# Mutating a nanobody against a DUF3576 protein

The target was a DUF3576 domain-containing protein from Alphaproteobacteria.

Target sequence: MLGSGPRATAPDAGIGVNAFLWRASLDTLSFMPLEQIDPFGGVIITDWYANPEAPEERFKATVYVLDSRLRADALSVQLFRQARNPSTGDWTDVVVDQGTRIQVENAILTRARQMRISQLPGS

Starting nanobody, numbered sequentially: EVQLVESGGGLVQAGGSLRLFCAASGFTISSYFMAWLRQAPGKRREWVAMITDDGRIAYADSVKDRFTISRDNAKNTVSLQMNSLKPEDTAIYFCAAIGADPEDPDNLFLHWGQGTQVTVSS

Here is the predicted structure of the unmutated complex.
């Protein structure tokens, strides 16, 4: 069947976002509270999350899905980390270990690839 | 065939309330993220509220604390309660389902209805 497309689609902005990366990002970061989701821009922004086992640290993530293709370079994760100053109680920015960002990116990619495989016939 | 039909729009005074409804047919909403979008005259379409298939909710900053999205998977409907309406909320409101494009599963796809007009007079 030629030319049949359900593509009476949204405005230009926000199209070109890989569905598996976008869904996998939300699932991988589901333990973090959400601040903002923008499917047109492929953007997910979390609120701050502190692991109960390390309550003097908190993390925030911004995820960008930059392409409609499932590729590592279509995913950009930005992590923010803060530590509580024990003298003042204030939160101050600290460097995020590069291994942590890579681990989050790999977790998202692995989940996205698994979701994509599970949708193929005979998989 | 897949359809989303919005209803509940109308003319309301600033400070008033409206409740929008969206009925889905041809598919079940239970596995989809559902959203409300709006488009004001001369502006690009913008997202308003989203509810995930497992019930997590996000709102645009401009409507936070005033609008409430909900879904009823048993009735296959989504609603948007709009309180404290402002003239800036004047727009066509669209219900949308967000998922993979059935003809290109790698591409995120929005399917939406024809919309319902909301007009807020000052």

All structures and outcomes here came from computation, not from measurements of binding.

## Serine in place of Asp106, tryptophan in place of Phe109

This mutant ranked worse than the starting nanobody, the first template. In the binder's CDR3 loop, Asp106 had formed a salt bridge with target Arg116, while Phe109 had rested on target Pro6. The mutant could not be placed reliably, leaving the cause open.

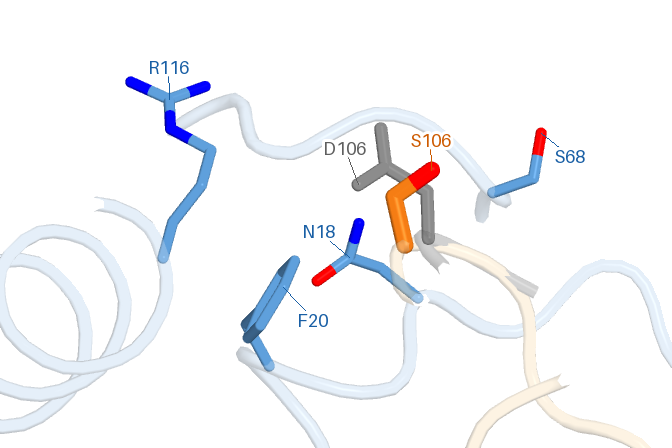
Serine (orange) in place of Asp106 (gray), with target Asn18, Phe20 and Arg116 (blue). Each close-up shows one of several predicted models, with close polar atoms joined by dashes; some don't hold up in repeat predictions, and the text doesn't count them.

## Valine in place of Ala58, glutamate in place of Ala100

Computed binding went up. In CDR2, Ala58 had touched only target Ile37, whereas the larger valine also reached Leu34 and Gln36 on the same strand. In CDR3, Ala100 had grazed target Ala19, and glutamate now hydrogen-bonded to target Gln119. These gains apparently outweighed a lost salt bridge between binder Arg56 and target Asp27. The mutant became the template.

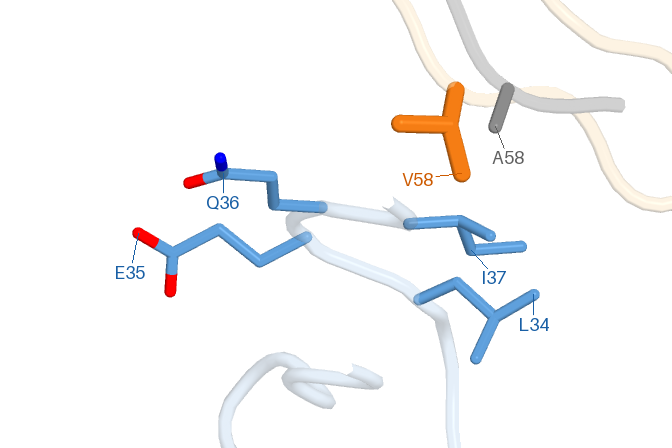
Valine in place of Ala58, with target Leu34 through Ile37.

## Serine in place of Phe33, valine in place of Leu108

The pair was predicted to impair binding severely. Phe33 in CDR1 had leaned on target Leu26, and Leu108 had nestled among target Ile15, Val17, Ala19, Trp22 and Pro39. No dependable complex emerged, but smaller side chains may have left these hydrophobic surfaces poorly covered.

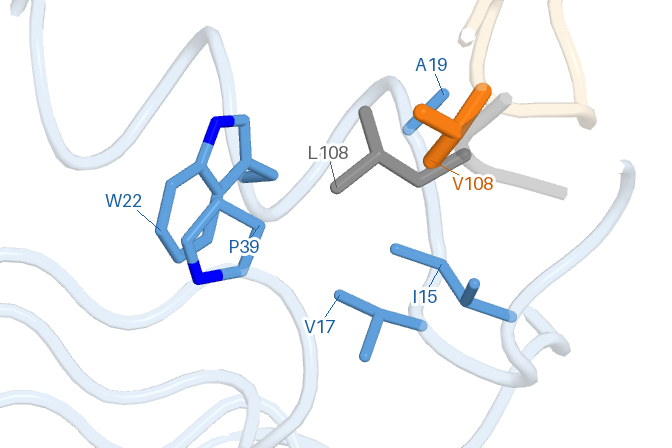
Valine in place of Leu108, overlaid on the template's pose, with target Ile15, Val17 and Trp22.

## Alanine in place of Tyr32, isoleucine in place of Arg56

This mutant ranked far worse, and its placement was uncertain. Binder Tyr32 had made no steady contact, but Arg56 had hydrogen-bonded to the backbone of target Leu26 and lain against target Ser30 and Leu34. Isoleucine's side chain cannot donate that bond, a plausible cost.

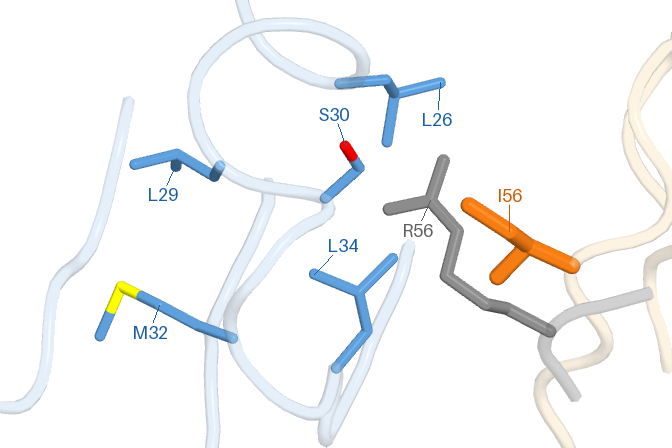
Isoleucine in place of Arg56, with target Leu26, Ser30 and Leu34.

## Serine in place of Asp106, proline in place of Asn107

Computed binding went down. Serine kept the backbone hydrogen bonds to target Asn18 and Ala19 but lost contact with target Phe20 and Arg116. Asn107 had hydrogen-bonded to the target backbone at Gly16 and Val17, whereas proline, which has no donor, merely brushed that loop. Either loss could have mattered.

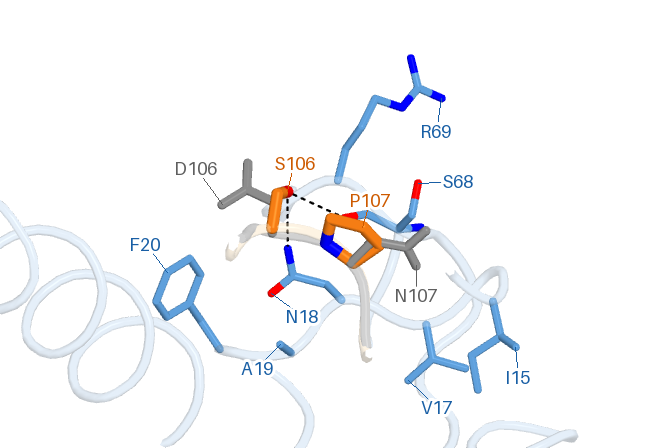
Serine and proline in place of Asp106 and Asn107, with target Val17 through Phe20.

## Isoleucine in place of Arg56, methionine in place of Asn107

These mutations were expected to hurt badly. Both replaced a side chain that hydrogen-bonded to the target backbone with a nonpolar one. That may explain the drop, though there was no trustworthy structure to check.

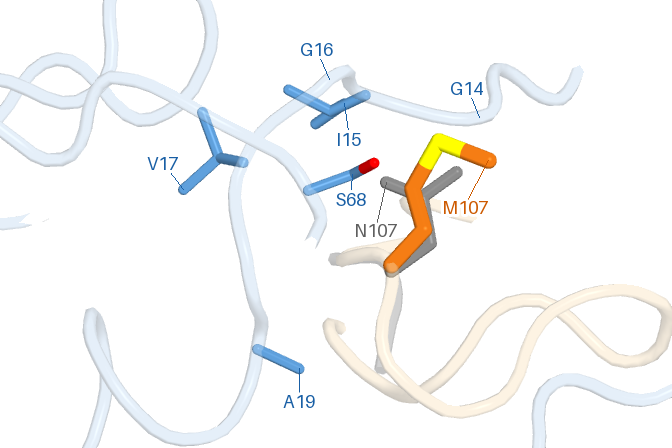
Methionine in place of Asn107, with target Gly14 through Val17.

## Serine in place of Val58, tyrosine in place of Asn107

Computed binding fell sharply, with no clear binding mode. Serine probably offered the target's Leu34 and Ile37 less nonpolar surface, and tyrosine may have been too bulky for asparagine's spot beside target Gly14.

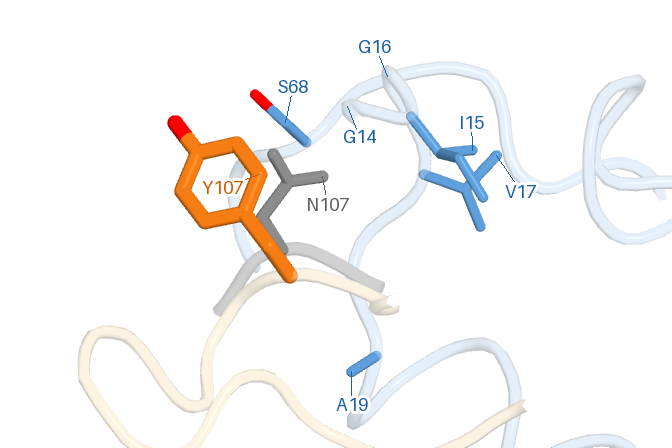
Tyrosine in place of Asn107, with target Gly14 through Val17.

## Glutamine in place of Arg56, phenylalanine in place of Asp106

The mutant ranked far below the template. It gave up two charged side chains, one that had bonded to the backbone of target Leu26 and one that had paired with target Arg116. Where their replacements sat remained unresolved.

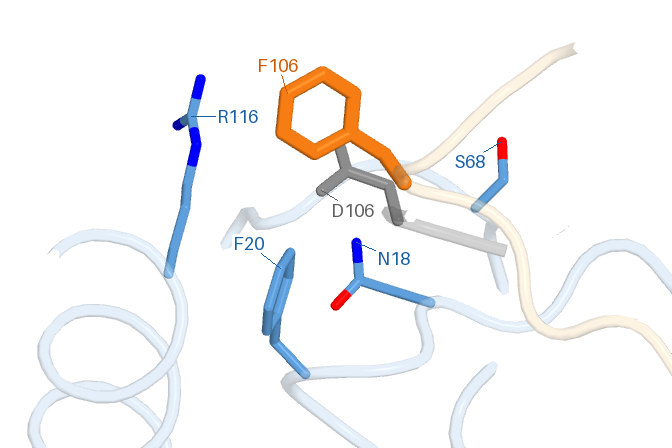
Phenylalanine in place of Asp106, with target Phe20 and Arg116.

## Serine in place of Val58, lysine in place of Phe109

This combination was predicted to impair binding. Val58 had covered the target strand, and Phe109 had touched target Pro6 and Ala13. Polar replacements may have weakened that packing, although the modelled complex was too uncertain to tell.

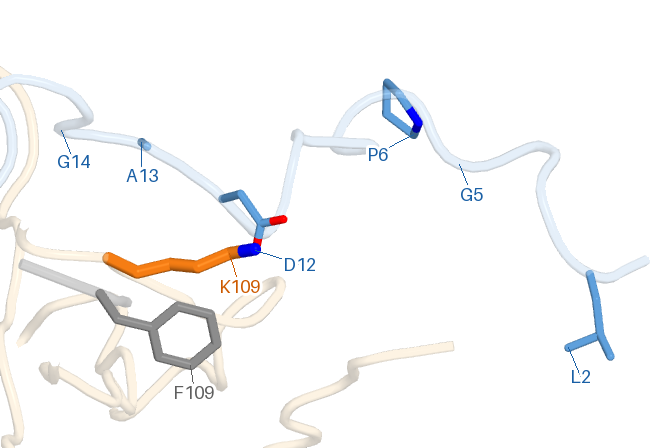
Lysine in place of Phe109, with target Pro6, Asp12 and Ala13.

## Valine in place of Met50, tryptophan in place of Asn107

A large fall in computed binding followed, without a convincing pose. Met50 in CDR2 had reached target Ile37 and Pro39. Valine may have been too short to do so, and tryptophan could have crowded the target loop that asparagine had held.

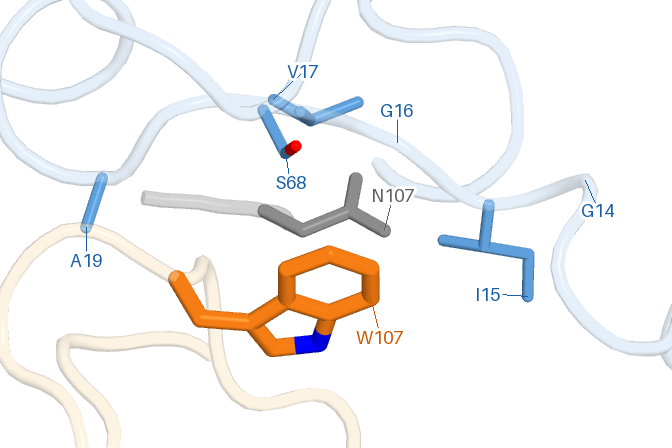
Tryptophan in place of Asn107, with target Gly14 through Val17.

## Serine in place of Asp106, lysine in place of Phe109

The ranking was about the same, so the template stayed. Serine lost the salt bridge to target Arg116 but kept its backbone bonds and its contact with target Phe20. Lysine only skimmed target Asp12 and Ala13. Neither the salt bridge nor the ring at binder position 109 therefore seemed essential.

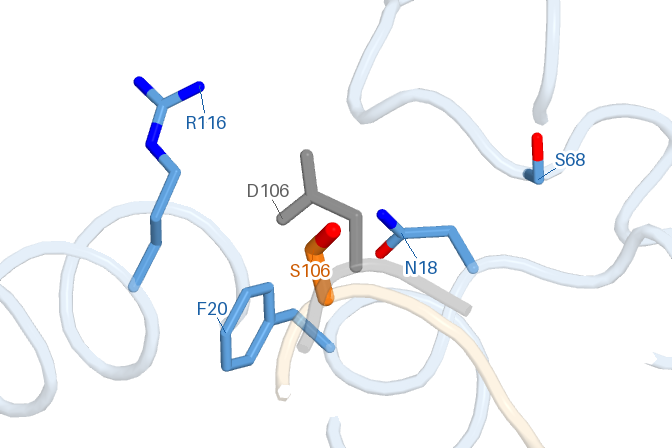
Serine in place of Asp106, with target Asn18, Phe20 and Arg116.

## Histidine in place of Met50, lysine in place of Arg56

This mutant ranked worse and gave no reliable complex. Histidine may have suited target Ile37 and Pro39 less than flexible, nonpolar methionine did. Lysine kept the positive charge but lacked arginine's broad array of donors for the target backbone.

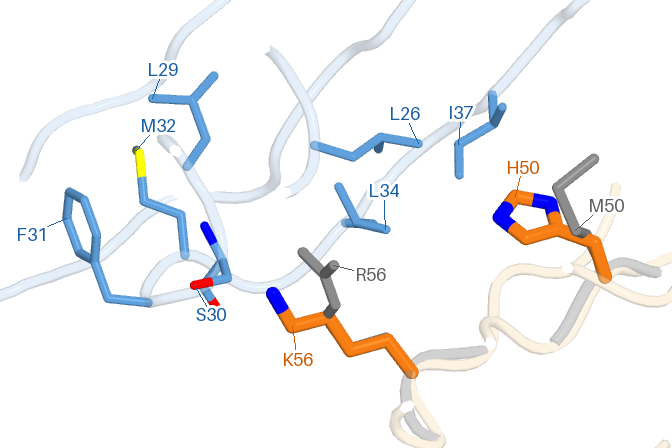
Histidine and lysine in place of Met50 and Arg56, overlaid on the template's pose, with target Leu26, Leu34 and Ile37.

## Alanine in place of Glu100, serine in place of Asp106

Together these were expected to hurt. The hydrogen bond to target Gln119 and the salt bridge to target Arg116 both disappeared, and binder Asn107 lost its hold on target Gly14 and Gly16. Since serine had been tolerated alongside Lys109, suspicion fell on the missing glutamate, though it was not tested alone.

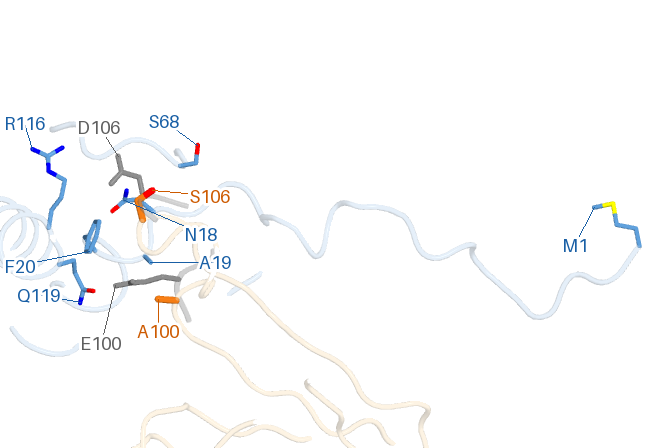
Alanine and serine in place of Glu100 and Asp106, with target Phe20, Arg116 and Gln119.

## Valine in place of Tyr32, isoleucine in place of Leu108

Computed binding dropped. Val32 gained a contact with target Leu2, but Ile108 lost leucine's packing against target Ile15 and Pro39, along with the backbone bond to Ile15. Isoleucine matches leucine in size but branches nearer the backbone, so shape may have mattered here.

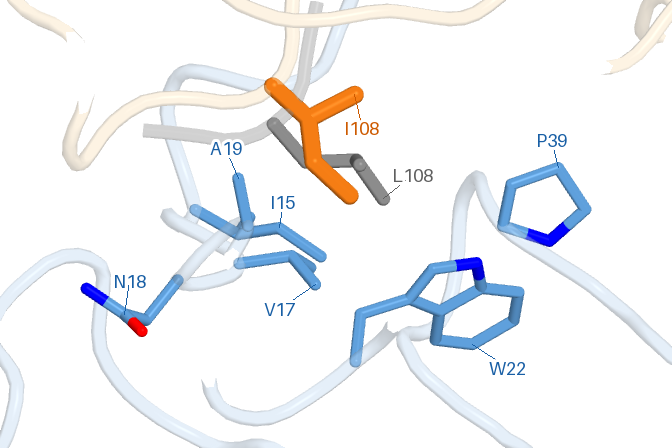
Isoleucine in place of Leu108, with target Ile15, Trp22 and Pro39.

## Leucine in place of Phe33, serine in place of Asp106

This mutant ranked far better and became the template. The nanobody shifted, with Leu33 touching target Ile37 where phenylalanine had touched target Leu26. Ser106 still held target Ala19 and Phe20, but not Arg116.

Binder Arg56 gained hydrogen bonds to the target backbone at Leu29 and Met32, and binder Val58 reached target Glu35, although some contacts were lost, including binder Met50's with target Pro39. Earlier Ser106 mutants had never ranked better, so the smaller leucine may have permitted the shift, alone or together with serine.

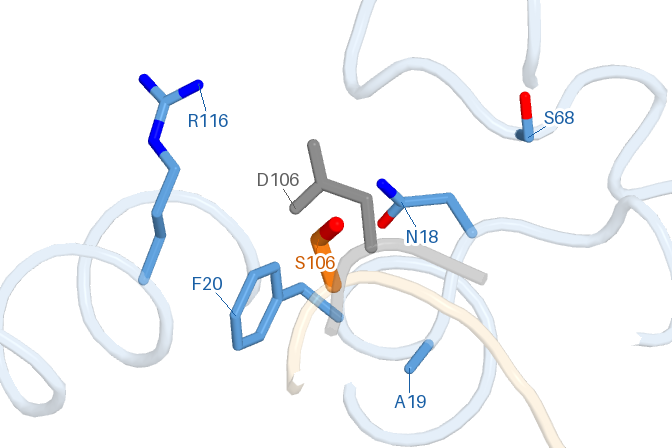
Serine in place of Asp106, with target Ala19, Phe20 and Arg116.

## Tyrosine in place of Phe109, valine in place of Leu110

The pair was predicted to improve binding and was kept. Like their predecessors, Tyr109 lay along target Asp12 to Gly14, and Val110 touched target Ile15 and Phe40, so their own contacts did not explain the gain. Nearby adjustments may have contributed: binder Asn107 gained a hydrogen bond to target Gly16, and binder Trp112 met target Phe40.

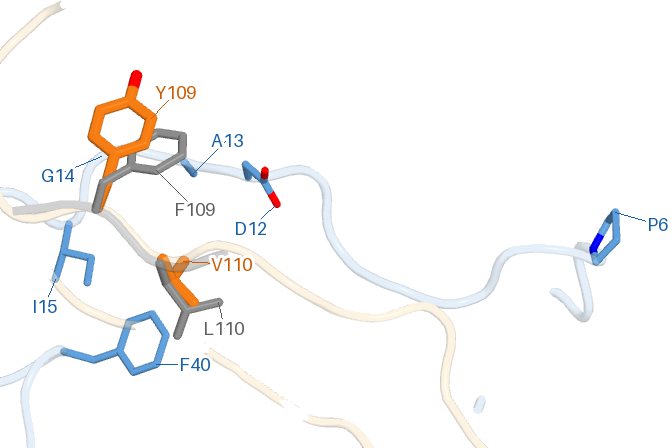
Tyrosine and valine in place of Phe109 and Leu110, with target Asp12, Ala13, Ile15 and Phe40.

## The final design

That last mutant was the best overall and ranked far above the start. It carried Leu33, Val58, Glu100, Ser106, Tyr109 and Val110. In its confidently predicted interface, Glu100 also formed a salt bridge with target Arg23.

Final sequence: EVQLVESGGGLVQAGGSLRLFCAASGFTISSYLMAWLRQAPGKRREWVAMITDDGRIVYADSVKDRFTISRDNAKNTVSLQMNSLKPEDTAIYFCAAIGEDPEDPSNLYVHWGQGTQVTVSS

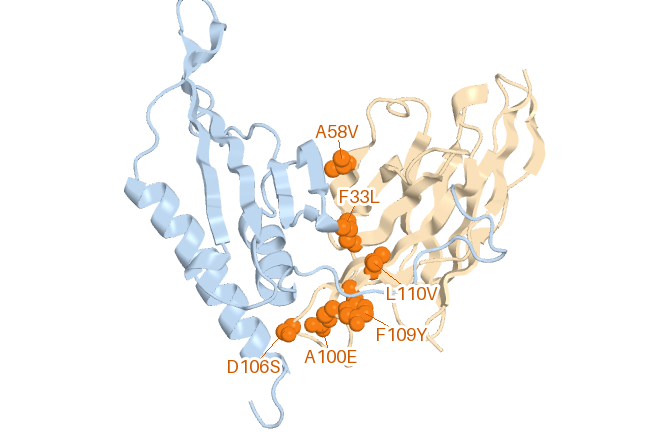
The final complex, with the target pale blue, the binder pale orange and the mutated side chains as orange spheres.

## What this target wants from a binder

The predictions favored a CDR3 that hydrogen-bonded along the target backbone between Ala13 and Ala19. On the binder, that meant asparagine at 107, leucine at 108 against the hydrophobic patch around target Trp22, and an aliphatic residue at 110 beside target Phe40. The best design also had serine at 106, an aromatic ring at 109, and glutamate at 100 facing target Arg23 and Gln119.

Around target Ile37, they favored medium-sized nonpolar side chains: binder Leu33, Met50 and Val58. Next to these, binder Arg56 supplied hydrogen bonds to the target backbone.

The predictions argued against replacing binder Met50, Arg56, Asn107 or Leu108, and against serine at 33 or 58. Every mutant with such a change ranked worse, though mutations always came in pairs, so blame for any single one remains an inference.